The binder, a nanobody (VHH), covered a surface made mostly of β-strands and a few loops, where hydrophobic side chains lay among charged ones. This surface belonged to a bacterial protein containing the N-terminal domain of the ATP synthase F1 delta/epsilon subunit. All structures and binding changes here were computed, not measured, and reflect how a model judged each variant's interface.

Target sequence: MFGNGKNDSKVESFQLKILSPDKKYFDGEAISVSATNQHGPFDVLAEHTNFFSLLSSGVMVVKTSGGDLPIPMKTGIIKVANHQVIAFVNI

Starting nanobody: EVQLVESGGGLVQPGGSLRLSCAASGGTSGYIISGWFRQAPGKEREFVAAIFLDDGVPAYADSVKGRFTISADNSKNTAYLQMNSLKPEDTAVYYCAKYTDSPTPDWGQGTLVTVSS

Predicted starting complex, target first:
Amino acid sequence: MFGNGKNDSKVESFQLKILSPDKKYFDGEAISVSATNQHGPFDVLAEHTNFFSLLSSGVMVVKTSGGDLPIPMKTGIIKVANHQVIAFVNI
Amino acid sequence: EVQLVESGGGLVQPGGSLRLSCAASGGTSGYIISGWFRQAPGKEREFVAAIFLDDGVPAYADSVKGRFTISADNSKNTAYLQMNSLKPEDTAVYYCAKYTDSPTPDWGQGTLVTVSS
Repeated sequence: MFGNGKNDSKVESFQLKILSPDKKYFDGEAISVSATNQHGPFDVLAEHTNFFSLLSSGVMVVKTSGGDLPIPMKTGIIKVANHQVIAFVNI
Repeated sequence: EVQLVESGGGLVQPGGSLRLSCAASGGTSGYIISGWFRQAPGKEREFVAAIFLDDGVPAYADSVKGRFTISADNSKNTAYLQMNSLKPEDTAVYYCAKYTDSPTPDWGQGTLVTVSS
């Protein structure tokens, strides 16, 4: 009954930058990014509400239209706002 | 090439306060993050604080949270680090960095903070 062809959203993307003090790990469109904070793992999607978090060490996984990109990182920060996501890692 | 100029370092007794400034010259625009790092002799550089310049959201290392406050004045391209309740373990050279869309940040040359009785 719910229309399978009536989904009015495509796979939405957002602009993602993943920076470190000395290089840029990612700069482009992402479908999602997965990370871990002190409360556990979480995912960021295009419709995610604004939030800010410290990141625990681990592997960030960036999902793109071209596949998944694992990025090992140490502690960092992430800010999500206005369809833009900026992570600052290895700090 | 943009130069960042740190100021406000010096010698202070434990429990004292200092305010660091980091000013960008040359009219550069498009900064998205200003940050402070520090490096003590024989140790690796460590993160101190950062601020997102569009909305003023700050982040702090656990070791300084509650004692240090980062702020920015976008009209002057200047970031500030208010350091209160200073401890000897805060002794380090403090570096500022500012980030744009460029793959590399702009860095200052550092300002020395010495906390000693």

Numbering runs sequentially along each chain and follows no antibody scheme. Both chains had a phenylalanine at position 52.

In the starting model, the binder's CDR2 residues F52, V57 and A59 gathered around target F52 and I77, while D54 and D55 formed salt bridges with target K79. Framework F37 and F47, together with Y99 of CDR3, covered target P21, F88 and I91, and CDR3's D101 reached target K17 and K24. Each mutant was compared with the parent sequence, the best design up to that point. Replacements always refer to the binder.

D55->T + V57->F was expected to enhance affinity and became the parent sequence. In CDR2, T55 gave up the aspartate's salt bridge to target K79 and leaned on target F52, which position 57 continued to touch with its new ring. The binder's F52 and A59 lost contact with that same residue, and F37 lost target I91. More nonpolar surface around the target's ring may have helped, but neither replacement can be credited alone.

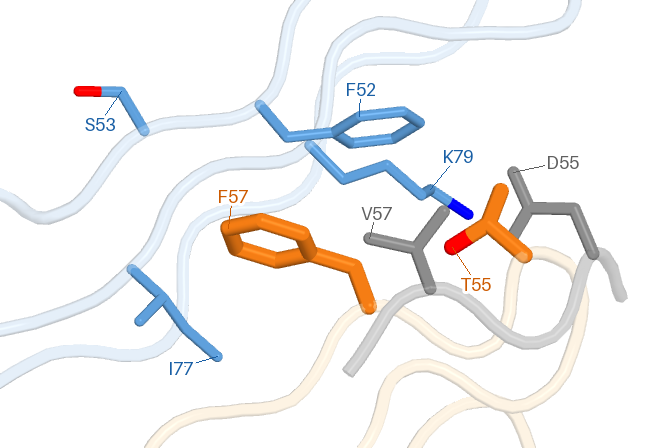
D55->T + V57->F beside target F52, S53, I77 and K79, with old side chains in gray, new ones in orange and target residues in blue. Each close-up shows one of several predicted models, with close polar atoms joined by dashes; the text counts only contacts that most of the models share.

D54->W came out far behind in the prediction. The CDR2 aspartate had rested against target K79 and paired with its charge, which a bulky, neutral indole cannot do. The model could no longer place the binder reliably, so there were no new contacts to interpret.

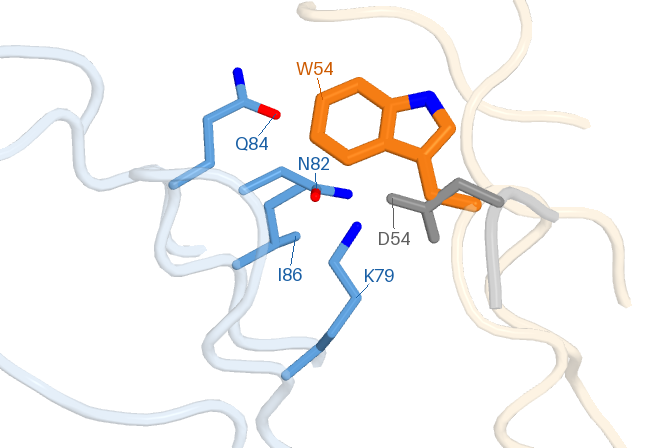
D54->W overlaid on the parent's pose, near target K79, N82, Q84 and I86.

I33->T + D54->F was expected to reduce affinity sharply, and its position on the target was uncertain. The pair put a smaller, polar side chain where CDR1's I33 had touched target F88, and removed the charge facing target K79. Either change could have contributed.

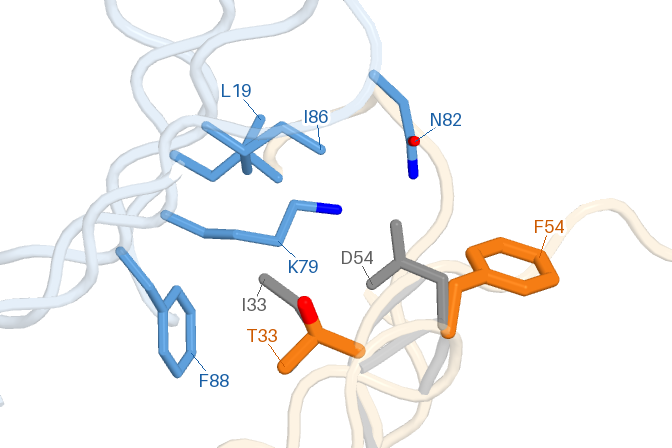
I33->T + D54->F overlaid on the parent's pose, with target L19, K79, N82, I86 and F88.

With S102->G, the design came out ahead in the prediction, and the replacement was kept. The CDR3 serine had only grazed target K24, whereas the glycine formed a backbone hydrogen bond to it. Glycine allows backbone angles that other residues disfavor, which probably let the loop settle closer.

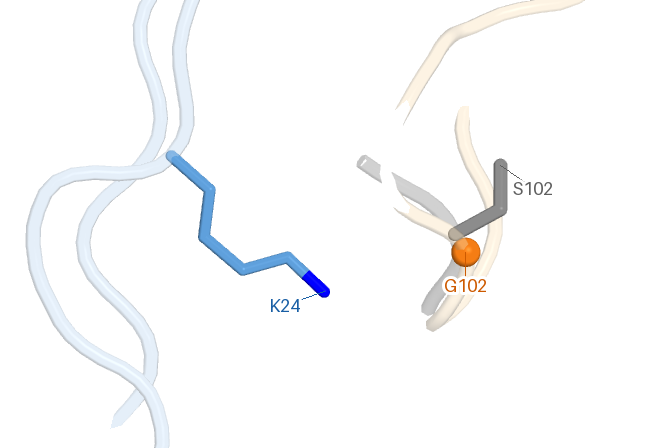
S102->G next to target K24.

For D54->N, a large reduction in affinity was expected. In the parent sequence, D54 now hydrogen-bonded to target N82 as well as pairing with K79, but the mutant had no dependable binding mode. Asparagine is nearly the same size and can still form hydrogen bonds, so the missing negative charge was the likeliest cause.

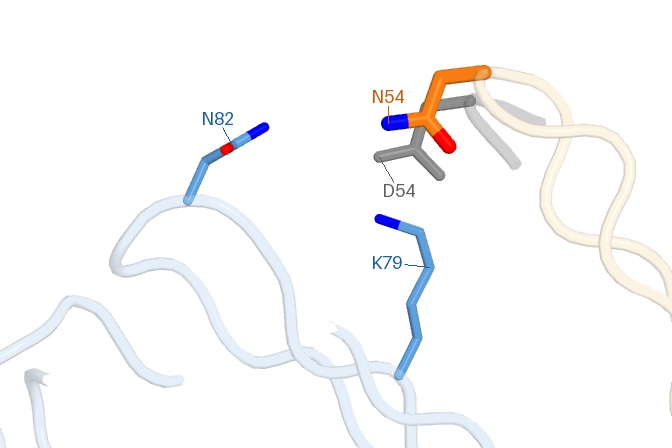
D54->N with target K79 and N82.

T55->Y left predicted affinity about the same and was not carried forward. The tyrosine kept the threonine's contacts with target F52 and K79, reached A81 and hydrogen-bonded to N82. There was evidently room for a large ring here, but the added contacts brought no clear benefit.

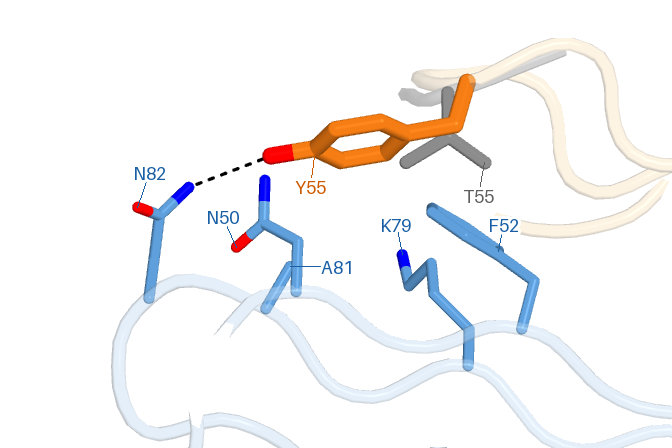
T55->Y among target N50, F52, K79, A81 and N82.

D54->I fell far behind the parent sequence in the prediction, with no trustworthy placement on the target. Isoleucine offers neither a charge for target K79 nor a hydrogen-bonding group for N82, so the result again suggested a need for the carboxylate.

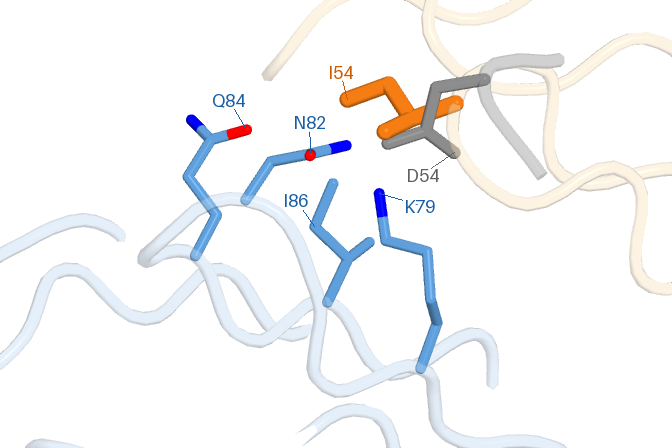
D54->I overlaid on the parent's pose, near target K79, N82, Q84 and I86.

F52->Y + D54->P was expected to reduce affinity greatly, and the model did not settle on a complex. The binder's F52 had lain across target I77, I78, K79 and I86, a largely nonpolar bed that might not welcome a hydroxyl. However, proline removed the acid at 54 and constrained the CDR2 backbone, so the tyrosine could not be judged separately.

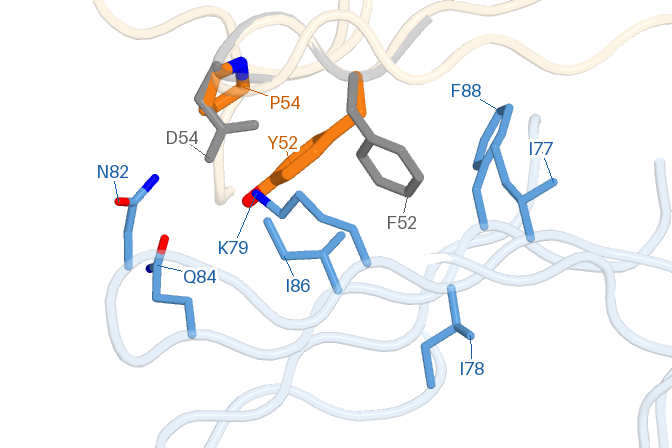
F52->Y + D54->P overlaid on the parent's pose, with target I77, I78, K79, N82, Q84, I86 and F88.

F57->R + D101->G came out level in the prediction, and the parent sequence stayed. R57 still touched target F52 but not S53, and the binder's F52 regained contact with the target's F52 as T55 lost it. G101 dropped the salt bridge to target K17 while keeping the backbone hydrogen bond to K24. Either that salt bridge mattered little or the two replacements offset each other.

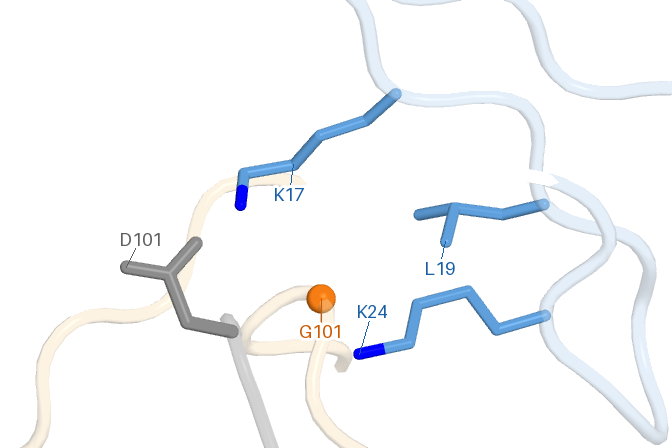
D101->G with target K17, L19 and K24.

The mutant I32->E + T104->R was expected to enhance affinity, and both replacements were carried forward. In CDR1, I32 had only brushed target K17, L19 and I86. Glutamate formed a salt bridge with K17, hydrogen-bonded to Q84 and rested against I86, while the binder's Y99 gained contact with target L19. Position 104 in CDR3 had no lasting target contact before or after. This made E32 the more plausible source of the gain, although it was not tested alone.

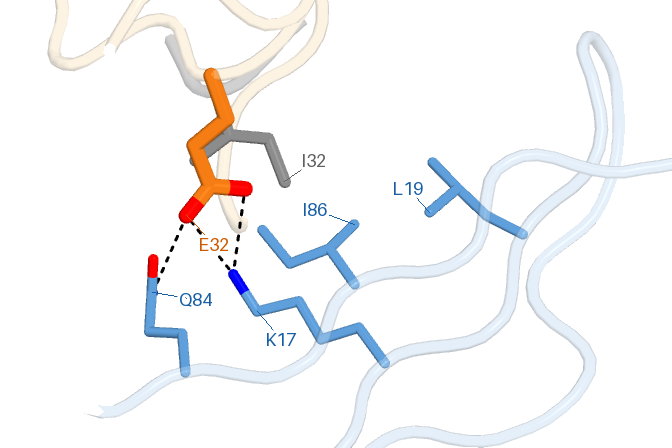
I32->E facing target K17, L19, Q84 and I86.

E32->P + F57->L came out far behind in the prediction and could not be positioned with confidence. Proline cannot reproduce the glutamate's polar bonds to target K17 and Q84, and it may have distorted CDR1. Leucine was the milder change chemically, replacing the ring beside target F52 and S53, but its share of the loss was unknown.

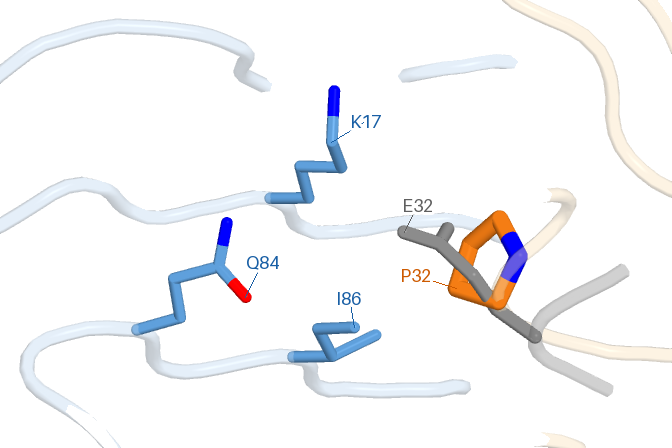
E32->P near target K17, Q84 and I86.

P105->A was expected to reduce affinity by a wide margin. This CDR3 proline had only skimmed target P21, and alanine made no stable contact. The larger changes lay elsewhere: Y99 lost target L19 and its hydrogen bond to the backbone of P21, and E32 lost its bond to target Q84. The rigid proline probably held CDR3 in a shape that supported those interactions.

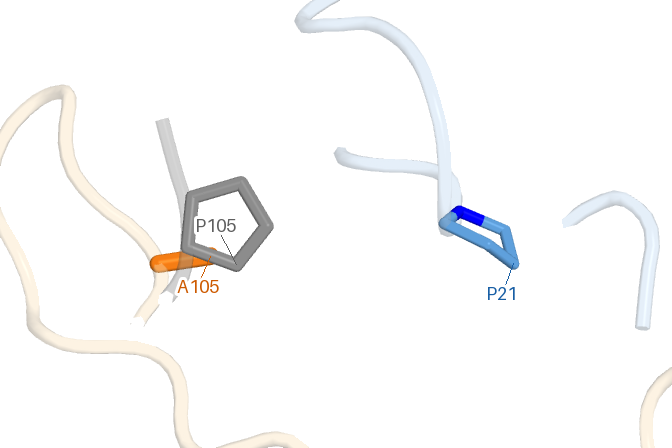
P105->A beside target P21.

The prediction put T55->S + Y99->W behind the parent sequence. S55 kept contact with target F52 but not K79. W99 covered target L19, P21 and F88 as the tyrosine had, but its hydrogen bond went to the backbone of S20 instead of P21. The bonds from E32 to target Q84 and from G102 to target K24 also disappeared. The larger ring may have nudged the binder out of position, though the serine could also have contributed.

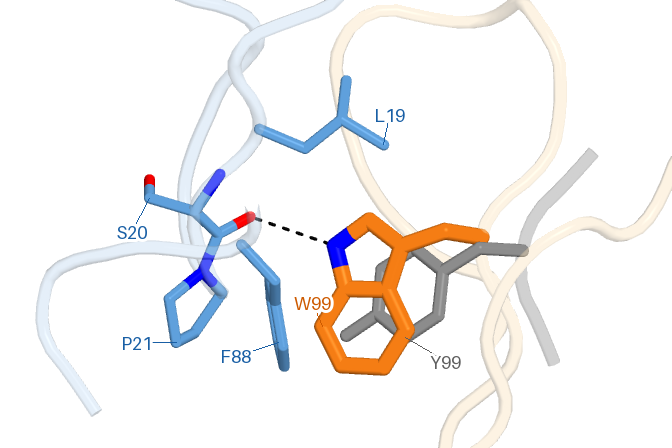
Y99->W against target L19, S20, P21 and F88.

No appreciable change in affinity was expected from F57->M, which was not kept. Methionine maintained the contact with target F52 and lost the one with S53, suggesting that position 57 did not need an aromatic ring.

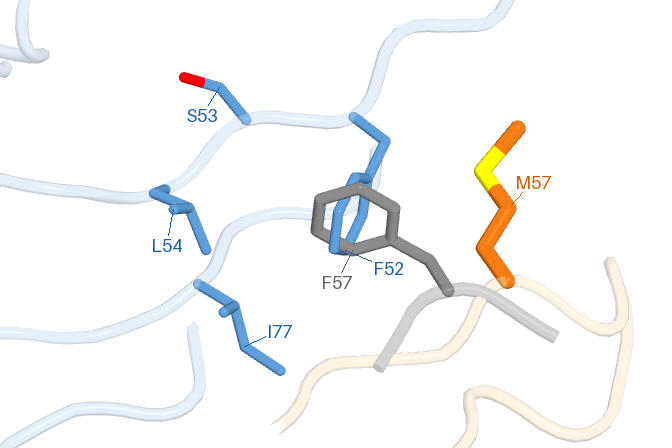
F57->M with target F52, S53, L54 and I77.

E32->A + D54->S came out far behind in the prediction, leaving the arrangement of the complex in doubt. It removed the acids facing target K17 and K79, along with their hydrogen bonds to Q84 and N82. Given the earlier mutants at 54, the serine alone might have accounted for the result.

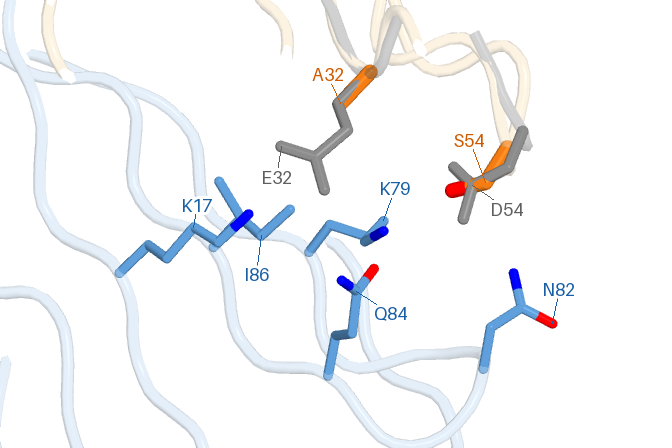
E32->A + D54->S overlaid on the parent's pose, with target K17, K79, N82, Q84 and I86.

F57->N was expected to enhance affinity greatly and became the parent sequence. Asparagine still touched target F52, though not S53, and the binder's F52 regained contact with the target's F52 while T55 lost it. A smaller, polar residue may have let CDR2 sit more comfortably. The same exchange of contacts had occurred without a gain in the mutant carrying R57, however, so the contacts did not explain the size of the improvement.

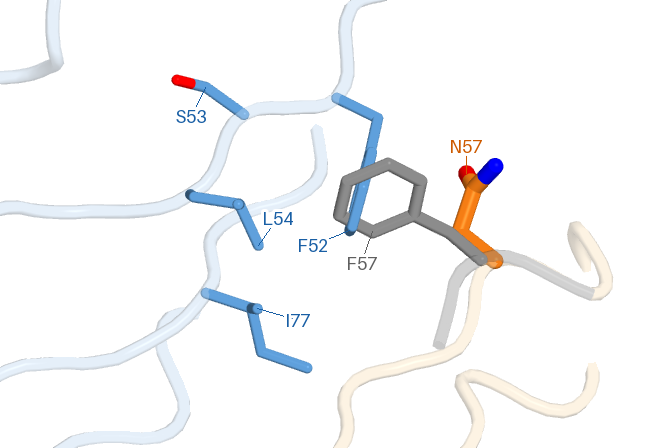
F57->N with target F52, S53, L54 and I77.

E32->I + F52->A came out about even in the prediction and was not adopted. The binder took up a different pose, in which I32 lay against target I86 and F88 without the glutamate's bonds to K17 and Q84. A52 touched target F52 and K79 but no longer reached I77, I78 or I86. Because the binder had moved, the tie did not show that E32 and F52 were dispensable in the parent's pose.

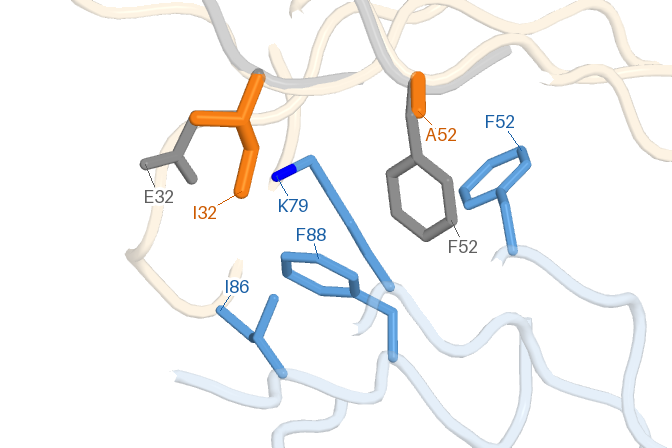
F52->A + E32->I with the earlier binder overlaid on the new pose, near target F52, K79, I86 and F88.

T100->L was expected to reduce affinity. The CDR3 threonine had been in marginal contact with target K17 and K24, and leucine found no steady partner. So small a contact change explained little, although the small, β-branched threonine may have helped shape the loop.

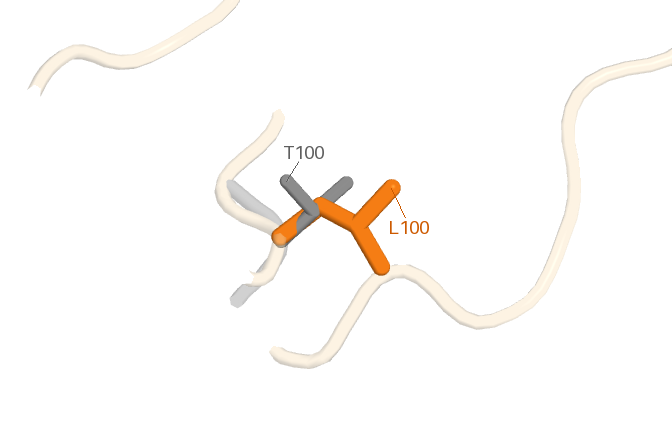
T100->L, with no target residue close enough to be drawn.

D54->N, now in the parent sequence carrying E32 and N57, again came out far behind in the prediction. With the salt bridge to target K79 gone, the model could not locate the binder reliably, even though an amide could in principle still bond to N82. The gains made elsewhere had apparently not lessened the need for this charge.

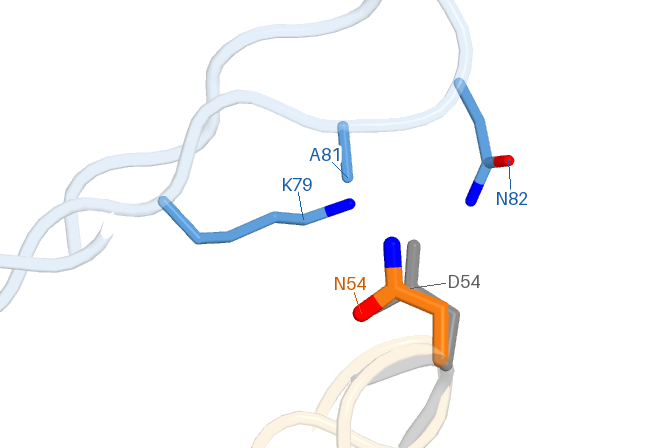
D54->N overlaid on the parent's pose, near target K79, A81 and N82.

The best design overall carried I32->E + D55->T + V57->N + S102->G + T104->R. It came out far ahead of the starting nanobody in the prediction, and its interface was modelled with confidence.

Final nanobody: EVQLVESGGGLVQPGGSLRLSCAASGGTSGYEISGWFRQAPGKEREFVAAIFLDTGNPAYADSVKGRFTISADNSKNTAYLQMNSLKPEDTAVYYCAKYTDGPRPDWGQGTLVTVSS

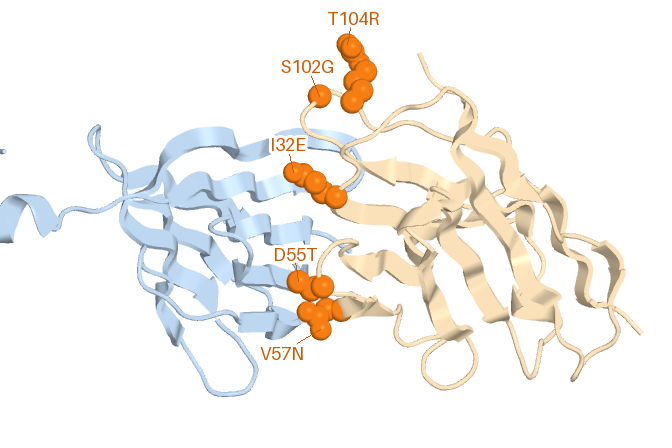
The whole final complex, with the target in pale blue, the binder in pale orange and side chains that differ from the start as orange spheres.

Above all, the predictions favored aspartate at binder position 54, paired with target K79 and hydrogen-bonded to N82. Every mutant that replaced it fell far behind, even with the closely similar asparagine. Glutamate at 32 suited target K17 and Q84, though the evidence came from paired replacements. The salt bridges from binder D101 to target K17 and from framework R45 to target D22 were also present in the final model, but their individual worth was not established.

The target's nonpolar surface was matched by hydrophobic side chains. Binder F52 covered target F52, I77, I78 and I86, with A59 on I77. Binder Y99 covered target L19, P21 and F88 and bonded to the backbone of P21. Around them, binder I33 and A50 met target F88, F37 met P21, and F47 met I91. At binder position 57, the predictions preferred small, polar asparagine to phenylalanine, and extra bulk at 55 brought nothing.

In CDR3, the predictions favored glycine at 102 for its backbone bond to target K24, along with proline at 105 and threonine at 100, which probably shaped the loop despite scarcely meeting the target. They argued against a neutral residue at 54, alanine at 105 and leucine at 100, and, less certainly because they were tried in pairs, against proline at 32 and tryptophan at 99.